Substitutions in an Antibody Fv Modelled Against a DUF7344 Domain

The target was a DUF7344 domain-containing protein from Halorubraceae: MTSQGLDACLELVADRRRRRIVRELRQTKDGEITVEALVDRLHDSEWAREDDSHLERDRIALHLHHNHLPKMADFDVVEYDADSGTVRYRPHERLEAILDSLPEESIPPSP

The starting antibody Fv, with each chain numbered sequentially, was: VH: QVQLVQSGAEVVKPGASVKVSCKASGYTFIYGKMHWVRQAPGQGLEWIGSIRTAFEETNYAQKFQGRATLTVDTSISTAYMELSRLRSDDTAVYYCTRRKNNFSPNPRVWGKGTTVTVSS VL: DIVMTQTPLSLSVTPGQPASISCKSSQSLLYSKGYTDLSWYLQKPGQSPQSLIYKASNRVSGVPDRFSGSGSGTDFTLKISRVEAEDVGVYYCGQNIGGPPTFGSGTKVEIK

The predicted pose of the binder on its target:
Amino acid sequence: MTSQGLDACLELVADRRRRRIVRELRQTKDGEITVEALVDRLHDSEWAREDDSHLERDRIALHLHHNHLPKMADFDVVEYDADSGTVRYRPHERLEAILDSLPEESIPPSP
Amino acid sequence: QVQLVQSGAEVVKPGASVKVSCKASGYTFIYGKMHWVRQAPGQGLEWIGSIRTAFEETNYAQKFQGRATLTVDTSISTAYMELSRLRSDDTAVYYCTRRKNNFSPNPRVWGKGTTVTVSS
Amino acid sequence: DIVMTQTPLSLSVTPGQPASISCKSSQSLLYSKGYTDLSWYLQKPGQSPQSLIYKASNRVSGVPDRFSGSGSGTDFTLKISRVEAEDVGVYYCGQNIGGPPTFGSGTKVEIK
Repeated sequence: MTSQGLDACLELVADRRRRRIVRELRQTKDGEITVEALVDRLHDSEWAREDDSHLERDRIALHLHHNHLPKMADFDVVEYDADSGTVRYRPHERLEAILDSLPEESIPPSP
Repeated sequence: QVQLVQSGAEVVKPGASVKVSCKASGYTFIYGKMHWVRQAPGQGLEWIGSIRTAFEETNYAQKFQGRATLTVDTSISTAYMELSRLRSDDTAVYYCTRRKNNFSPNPRVWGKGTTVTVSS
Repeated sequence: DIVMTQTPLSLSVTPGQPASISCKSSQSLLYSKGYTDLSWYLQKPGQSPQSLIYKASNRVSGVPDRFSGSGSGTDFTLKISRVEAEDVGVYYCGQNIGGPPTFGSGTKVEIK
């Protein structure tokens, strides 16, 4: 792995919300999900919480479309088509190994 | 604009190895993956393999497993394809190719090709 | 591996007449609703392949509107409404949705 590649892995996994997105994608059948379905899963979880409030679905969608999914697509962790609102997880052995080595204290599991 | 500039033609002997380069520009090189495809004279297109650039994660067609090696040098934005134990039926034009951008399926950009001739 | 079958293997066309090329895949290329990663390429004599169509029907910028792609699932068609001399070459379909990328065998288009 290149030094820039290690930096990319660390950047991807440093964001707790992006770690949750990867874990949700790993649990989907065939690794395929719509952005709408992903929003629903995240809305029903701690991902959406800020203080005593809950992010609305449209705000979660904005985070996915404008931050997380484009960044993950840049590193080929997902195949993301904004036009159709579809996401396909592209398993990444090294990234998953890093995620699996992290302590669970900072990442709530999916229900 | 994405550009892929490949190294010049090679004439090599059977049993030798060849290493073809593909210098990329017009995008952030560590993003996405680079594919390698070859075309024998008068034949169609044949996929060799791909490399996820940032992670150096390779995937090879079964036919080329153990003979092809895909690498990258991110300091000069260059991808390489090395093919070992060459034989006459490896004579072909070798292309590097990638998507124009990393979002959604989109058109591909192709290098101009590198002719490799395996001759005794 | 997904097998891509093109027909015809060659096509001789009078200038100004239409041409139609078929590409059939051994498995559905439908990734999601309305999304199919099927591309068409033209390789002009002595050149590398160039993209004409992506996502089955999307014309690449700069490609003349006489080229159109259609189809879904396993059956795809490239149509040229009026063939011109510059359209000579070998046309390939290709997919990258399941396993290794694969290509059709090509259709050589000539002017008669």

All structures and effects described here came from computational prediction, and none was confirmed by experiment.

The first mutant changed heavy-chain Asn102 to Leu, in CDR-H3, and ranked lower than its parent, the starting design. Asn102 had rested against target Asp74. Leucine is similar in size but cannot hydrogen bond through its side chain, so it may have been a poor neighbor for a carboxylate. The mutant could not be placed reliably on the target, which left this explanation untested. Asn102 was kept.

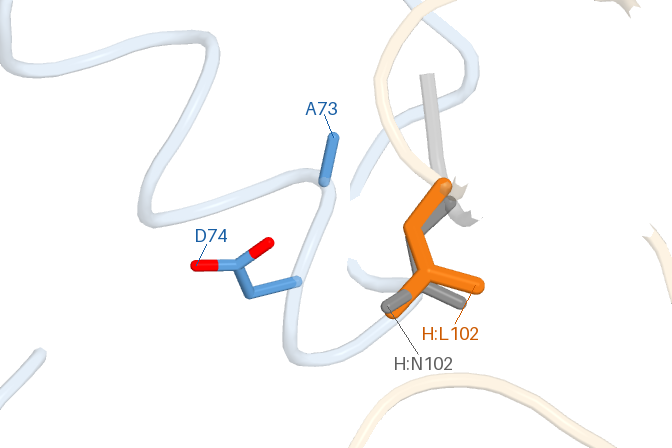
Heavy-chain Asn102 to Leu near target Ala73 and Asp74, with the old side chain in gray, the new one in orange and target residues in blue. These views use one predicted model apiece and draw its polar contacts as dashes; the discussion ignores those that don't recur across predictions.

Changing heavy-chain Ser104 to Val, in the same loop, left the ranking essentially unchanged. Ser104 had formed a backbone-to-backbone hydrogen bond with target Tyr80, a strand residue, and had lain against Asp81. Valine only grazed Tyr80, Asp81 and Ala82. Since loosening these contacts cost little, they probably contributed little. The substitution was not adopted.

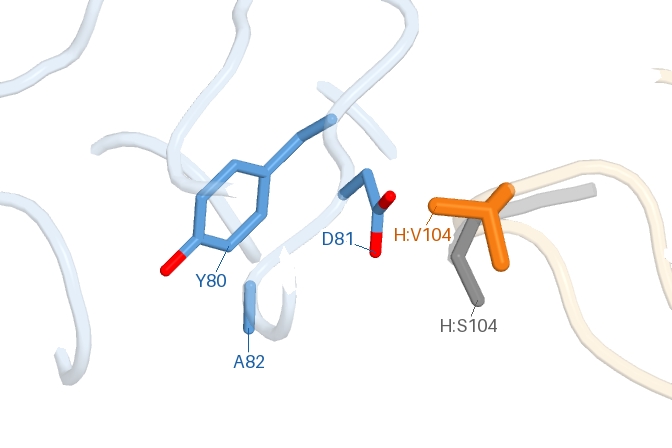
Heavy-chain Ser104 to Val, with target Tyr80, Asp81 and Ala82.

The neighboring substitution, heavy-chain Phe103 to Tyr, was computed to be about neutral. Phenylalanine had packed against target Pro70. Tyrosine kept that contact, extended to Ala73 and Asp74, and made a hydrogen bond to Asp74 and a backbone hydrogen bond with Asp81. Elsewhere, heavy-chain Phe55 reached target Gly5, while heavy-chain Asn102 lost touch with Asp74. Added contacts thus need not mean a better interface, and the parent was retained.

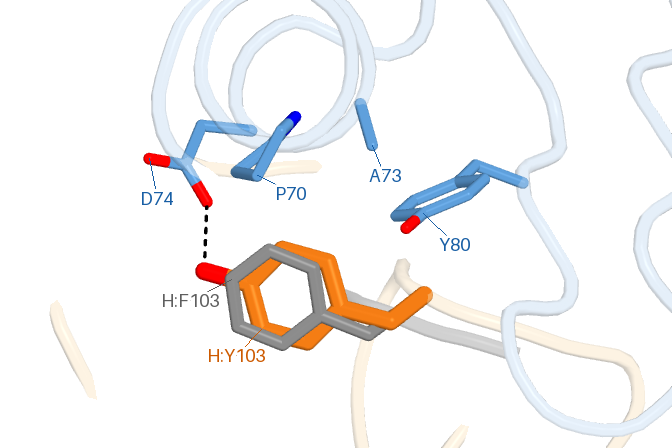
Heavy-chain Phe103 to Tyr, with target Pro70, Ala73, Asp74 and Tyr80.

Replacing heavy-chain Ala54 with Gln, in CDR-H2, decreased predicted affinity. The alanine had sat against target Phe75, with its backbone hydrogen bonded to Thr2. No dependable binding arrangement emerged for the mutant, but a plausible reading is that a space suited to a methyl group could not take a longer, polar side chain. Alanine stayed.

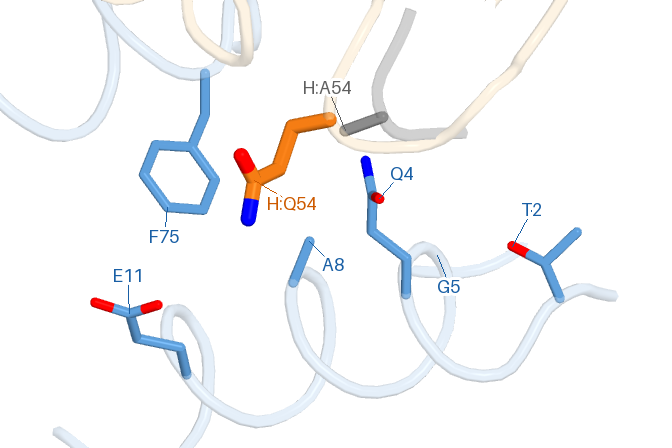
Heavy-chain Ala54 to Gln, with target Thr2, Gln4, Gly5, Ala8, Glu11 and Phe75.

The substitution of heavy-chain Tyr31 to Val, in CDR-H1, was computed to be unfavorable. The tyrosine had covered target Asp74 and Phe75, at the end of a helix. Valine is short and branched and probably could not replace the broad face of the ring, although the mutant's position on the target was too uncertain to show this. The substitution was discarded.

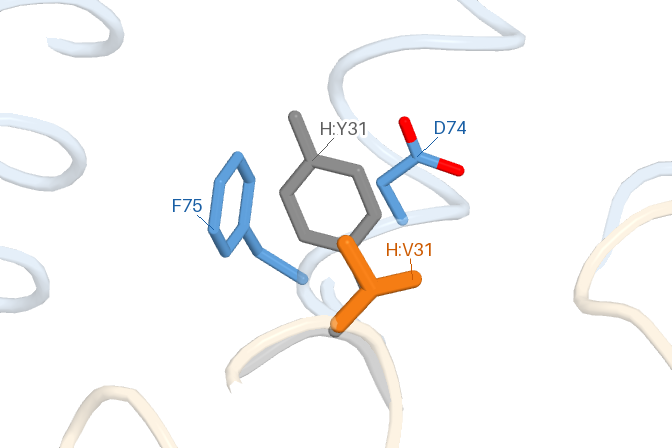
Heavy-chain Tyr31 to Val, with target Asp74 and Phe75.

With heavy-chain Phe55 changed to Ile, in CDR-H2, the modelled interface deteriorated sharply. Phe55 had nestled among target Cys9, Phe75 and His92, and the prediction found no convincing fit once it was gone. Isoleucine is also hydrophobic, so the result suggested that this site depended on the size and flat shape of the aromatic ring as well. The parent was kept.

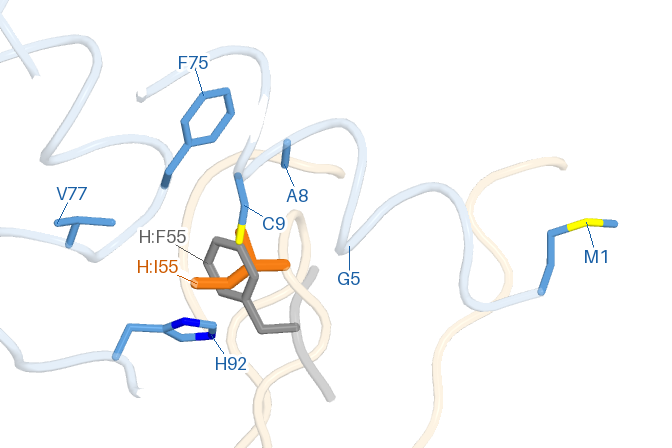
Heavy-chain Phe55 to Ile, with target Met1, Gly5, Ala8, Cys9, Phe75, Val77 and His92.

Shortening heavy-chain Glu57 to Asp, also in CDR-H2, increased predicted affinity. The glutamate had held its negative charge close to target Glu93, whereas the aspartate lay against His92 without that pairing. Around it, the backbones of heavy-chain Thr53 and Ala54 gained hydrogen bonds to target Gln4, and heavy-chain framework residue Thr74 also met Gln4. Heavy-chain Arg52 lost its salt bridge with target Asp76. Relief of repulsion and a resettling of the loop may both have helped. This mutant became the parent.

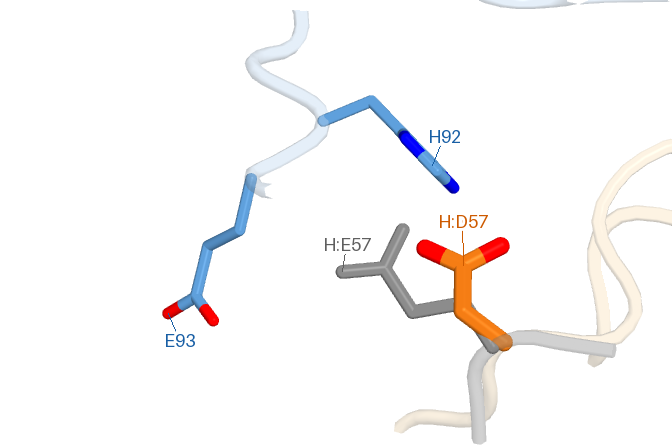
Heavy-chain Glu57 to Asp, with target His92 and Glu93.

On that background, heavy-chain Lys33 to Asn, in CDR-H1, was computed to be favorable. The lysine had formed a salt bridge with target Asp76 but had also been close to the positive charge of target Arg90. Asparagine hydrogen bonded to Asp76 while carrying no charge, which probably suited a spot flanked by both an acid and a base.

The contacts of CDR-H3 shifted as well. Heavy-chain Asn101 gained a hydrogen bond to target Asp76 and took over the backbone pairing with Tyr80 from heavy-chain Ser104. Heavy-chain Arg99 lost its salt bridge with target Glu79, heavy-chain Pro105 left Asp81, and heavy-chain Arg52 came close to the like charge of Arg90. The gain was therefore the net result of several changes in contact. Asn33 was carried forward along with Asp57.

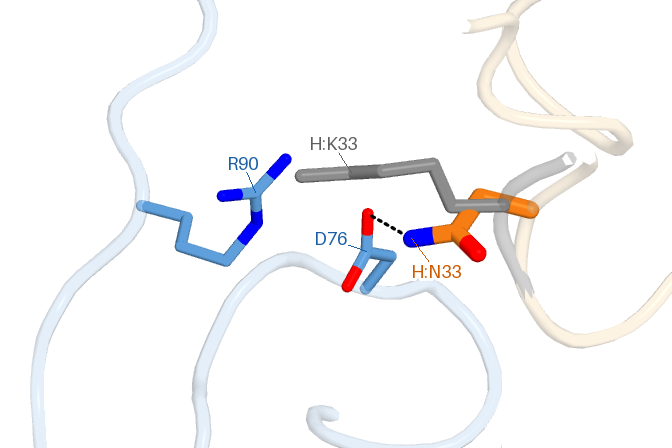
Heavy-chain Lys33 to Asn, with target Asp76 and Arg90.

The mutant with heavy-chain Phe55 changed to Arg ranked far lower than the new parent. By this stage the ring lay against target Ala8, Cys9, Phe75, Val77 and His92, a largely nonpolar pocket. Arginine gave no trustworthy model of the complex, and burying its charge there would be expected to be costly. Taken with the isoleucine mutant, this pointed to a need for a side chain that was both aromatic and uncharged. Phe55 remained.

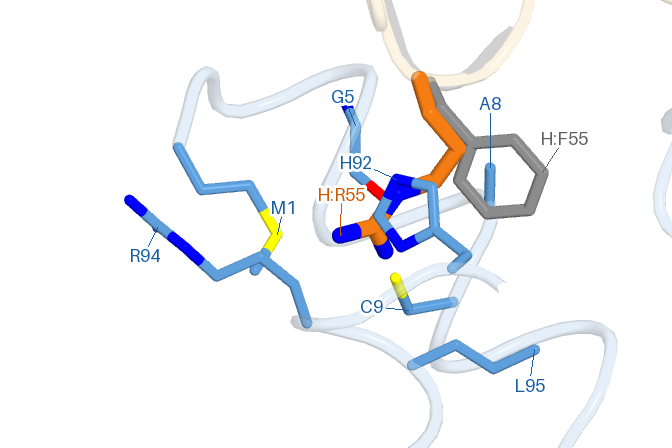
Heavy-chain Phe55 to Arg, laid onto the parent's pose, with target Met1, Gly5, Ala8, Cys9, His92, Arg94 and Leu95.

When heavy-chain Phe103 was changed to Ser, the modelled interface improved. In this parent the phenylalanine lay against target Ala82, no longer Pro70, and the serine merely brushed Tyr80. The new interactions arose elsewhere: heavy-chain Arg99 recovered its salt bridge with target Glu79, heavy-chain Asn102 hydrogen bonded to Asp74, and light-chain Ile97 packed against Arg88. Removing the ring may have let CDR-H3 and its neighbors settle more closely. That would fit the neutral result with tyrosine, which kept the bulk, although tyrosine was tried in an earlier parent. Ser103 joined Asn33 and Asp57 in the parent.

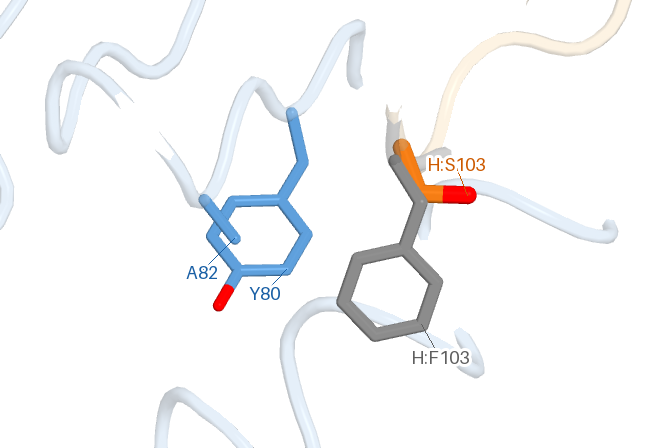
Heavy-chain Phe103 to Ser, with target Tyr80 and Ala82.

Exchanging heavy-chain Arg52 for Leu, in CDR-H2, greatly decreased predicted affinity. The arginine had hydrogen bonded to the backbone of target Asp76, Arg90 and Pro91 and had packed against Asp76 and His92, tying neighboring target loops together. The leucine mutant had no well-defined placement. Its side chain has neither the reach nor the donor groups of arginine, which probably accounted for the loss. It was set aside.

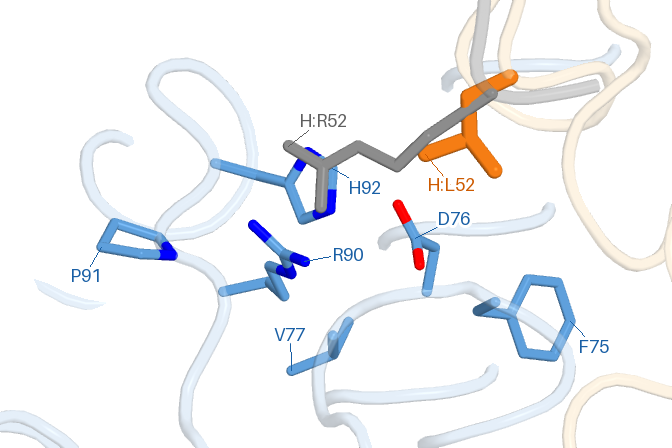
Heavy-chain Arg52 to Leu, with target Phe75, Asp76, Val77, Arg90, Pro91 and His92.

The change of heavy-chain Ile30 to Thr, in CDR-H1, ranked worse than the parent. Isoleucine had leaned on target Gln4, whereas the smaller, more polar threonine made only glancing contact with Asp74. Heavy-chain Glu56 gained a hydrogen bond to Gln4, but heavy-chain Tyr31 came away from target Phe75. Light-chain Ser32 also lost its backbone hydrogen bond to target Glu32, and light-chain Ile97 its packing on Arg88. These scattered losses suggested that Ile30 helped to steady the whole Fv on the target, and it was retained.

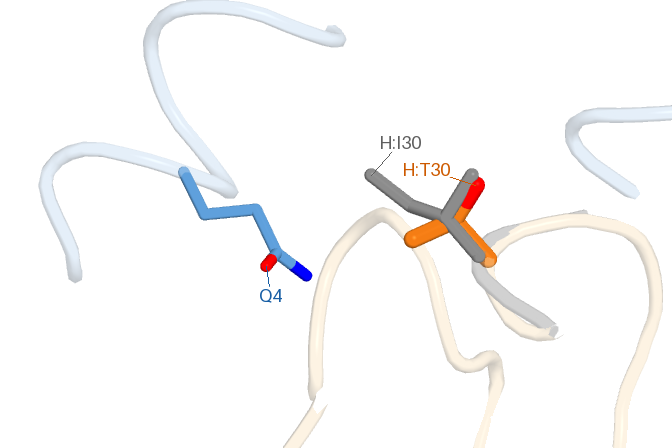
Heavy-chain Ile30 to Thr, with target Gln4.

Reducing heavy-chain Arg52 to Gly was computed to be strongly unfavorable. Glycine scarcely reached target Asp76, and the arginine's hydrogen bonds to the target backbone were gone. The rest of CDR-H2 found other partners, with heavy-chain Phe55 bonding through its backbone to target Arg94, Glu56 to the backbone of target Thr2, and Asp57 to target His92. However, heavy-chain Thr53 and Ala54 lost their bonds to target Gln4, and Phe55 left Ala8. Since both leucine and glycine did poorly, the likely cause was the absence of the arginine's interactions, more than any clash. Arg52 was kept.

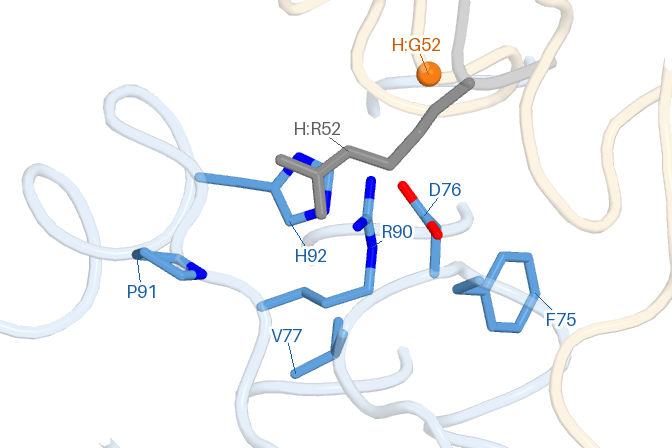
Heavy-chain Arg52 to Gly, with target Phe75, Asp76, Val77, Arg90, Pro91 and His92.

Changing heavy-chain Gly32 to Ser, in CDR-H1, made the modelled interface deteriorate severely. The glycine had formed a backbone-to-backbone hydrogen bond with target Asp74, a residue that serine only skimmed. Heavy-chain Glu56 also lost contact with target Gln4, and the salt bridge between heavy-chain Arg99 and target Glu79 broke. Glycine allows close approaches and backbone angles that other residues disfavor, so even a small side chain may have displaced the loop. The parent was left unchanged.

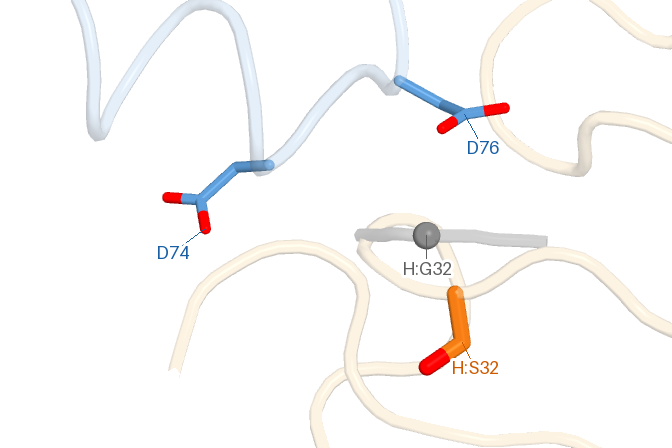
Heavy-chain Gly32 to Ser, with target Asp74 and Asp76.

The best design overall carried the heavy-chain substitutions Lys33 to Asn, Glu57 to Asp and Phe103 to Ser. It ranked far higher than the starting design, and its interface was predicted with moderate confidence.

Its sequence was: VH: QVQLVQSGAEVVKPGASVKVSCKASGYTFIYGNMHWVRQAPGQGLEWIGSIRTAFEDTNYAQKFQGRATLTVDTSISTAYMELSRLRSDDTAVYYCTRRKNNSSPNPRVWGKGTTVTVSS VL: DIVMTQTPLSLSVTPGQPASISCKSSQSLLYSKGYTDLSWYLQKPGQSPQSLIYKASNRVSGVPDRFSGSGSGTDFTLKISRVEAEDVGVYYCGQNIGGPPTFGSGTKVEIK

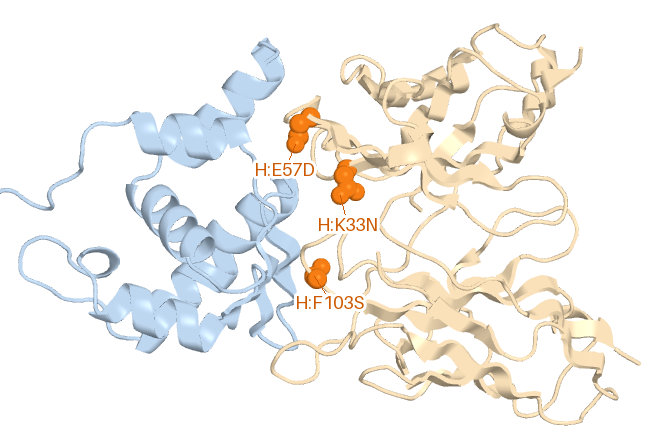
The final complex, with the target in pale blue, the Fv in pale orange and the side chains that differ from the start as orange spheres.

For this target, the predictions favored an interface anchored by the first two heavy-chain loops. Heavy-chain Phe55 supplied an aromatic ring for the pocket lined by target Ala8, Cys9, Leu12, Phe75, Val77 and His92. Heavy-chain Arg52 supplied a long hydrogen bond donor for the backbone of target Asp76, Arg90 and Pro91, and heavy-chain Gly32 allowed backbone pairing with Asp74. In support, the heavy chain did best with nonpolar Ile30 against target Gln4, aromatic Tyr31 over Asp74 and Phe75, and small Ala54 beside Phe75.

Around this core, the predictions favored compact polar heavy-chain residues: neutral Asn33 at target Asp76, Asn102 at Asp74, the shorter acid Asp57 beside His92, and Ser103 in place of a ring. The light chain added modelled contacts, including salt bridges from its Lys55 to target Asp81 and Asp83, but was not tested by substitution. The heavy-chain changes to avoid were those that removed the ring at 31 or 55, the arginine at 52 or the polar group at 102, enlarged 32 or 54, or shrank 30. A positive charge at 33 near target Arg90, or a long acid at 57 near target Glu93, was also predicted to be the poorer choice.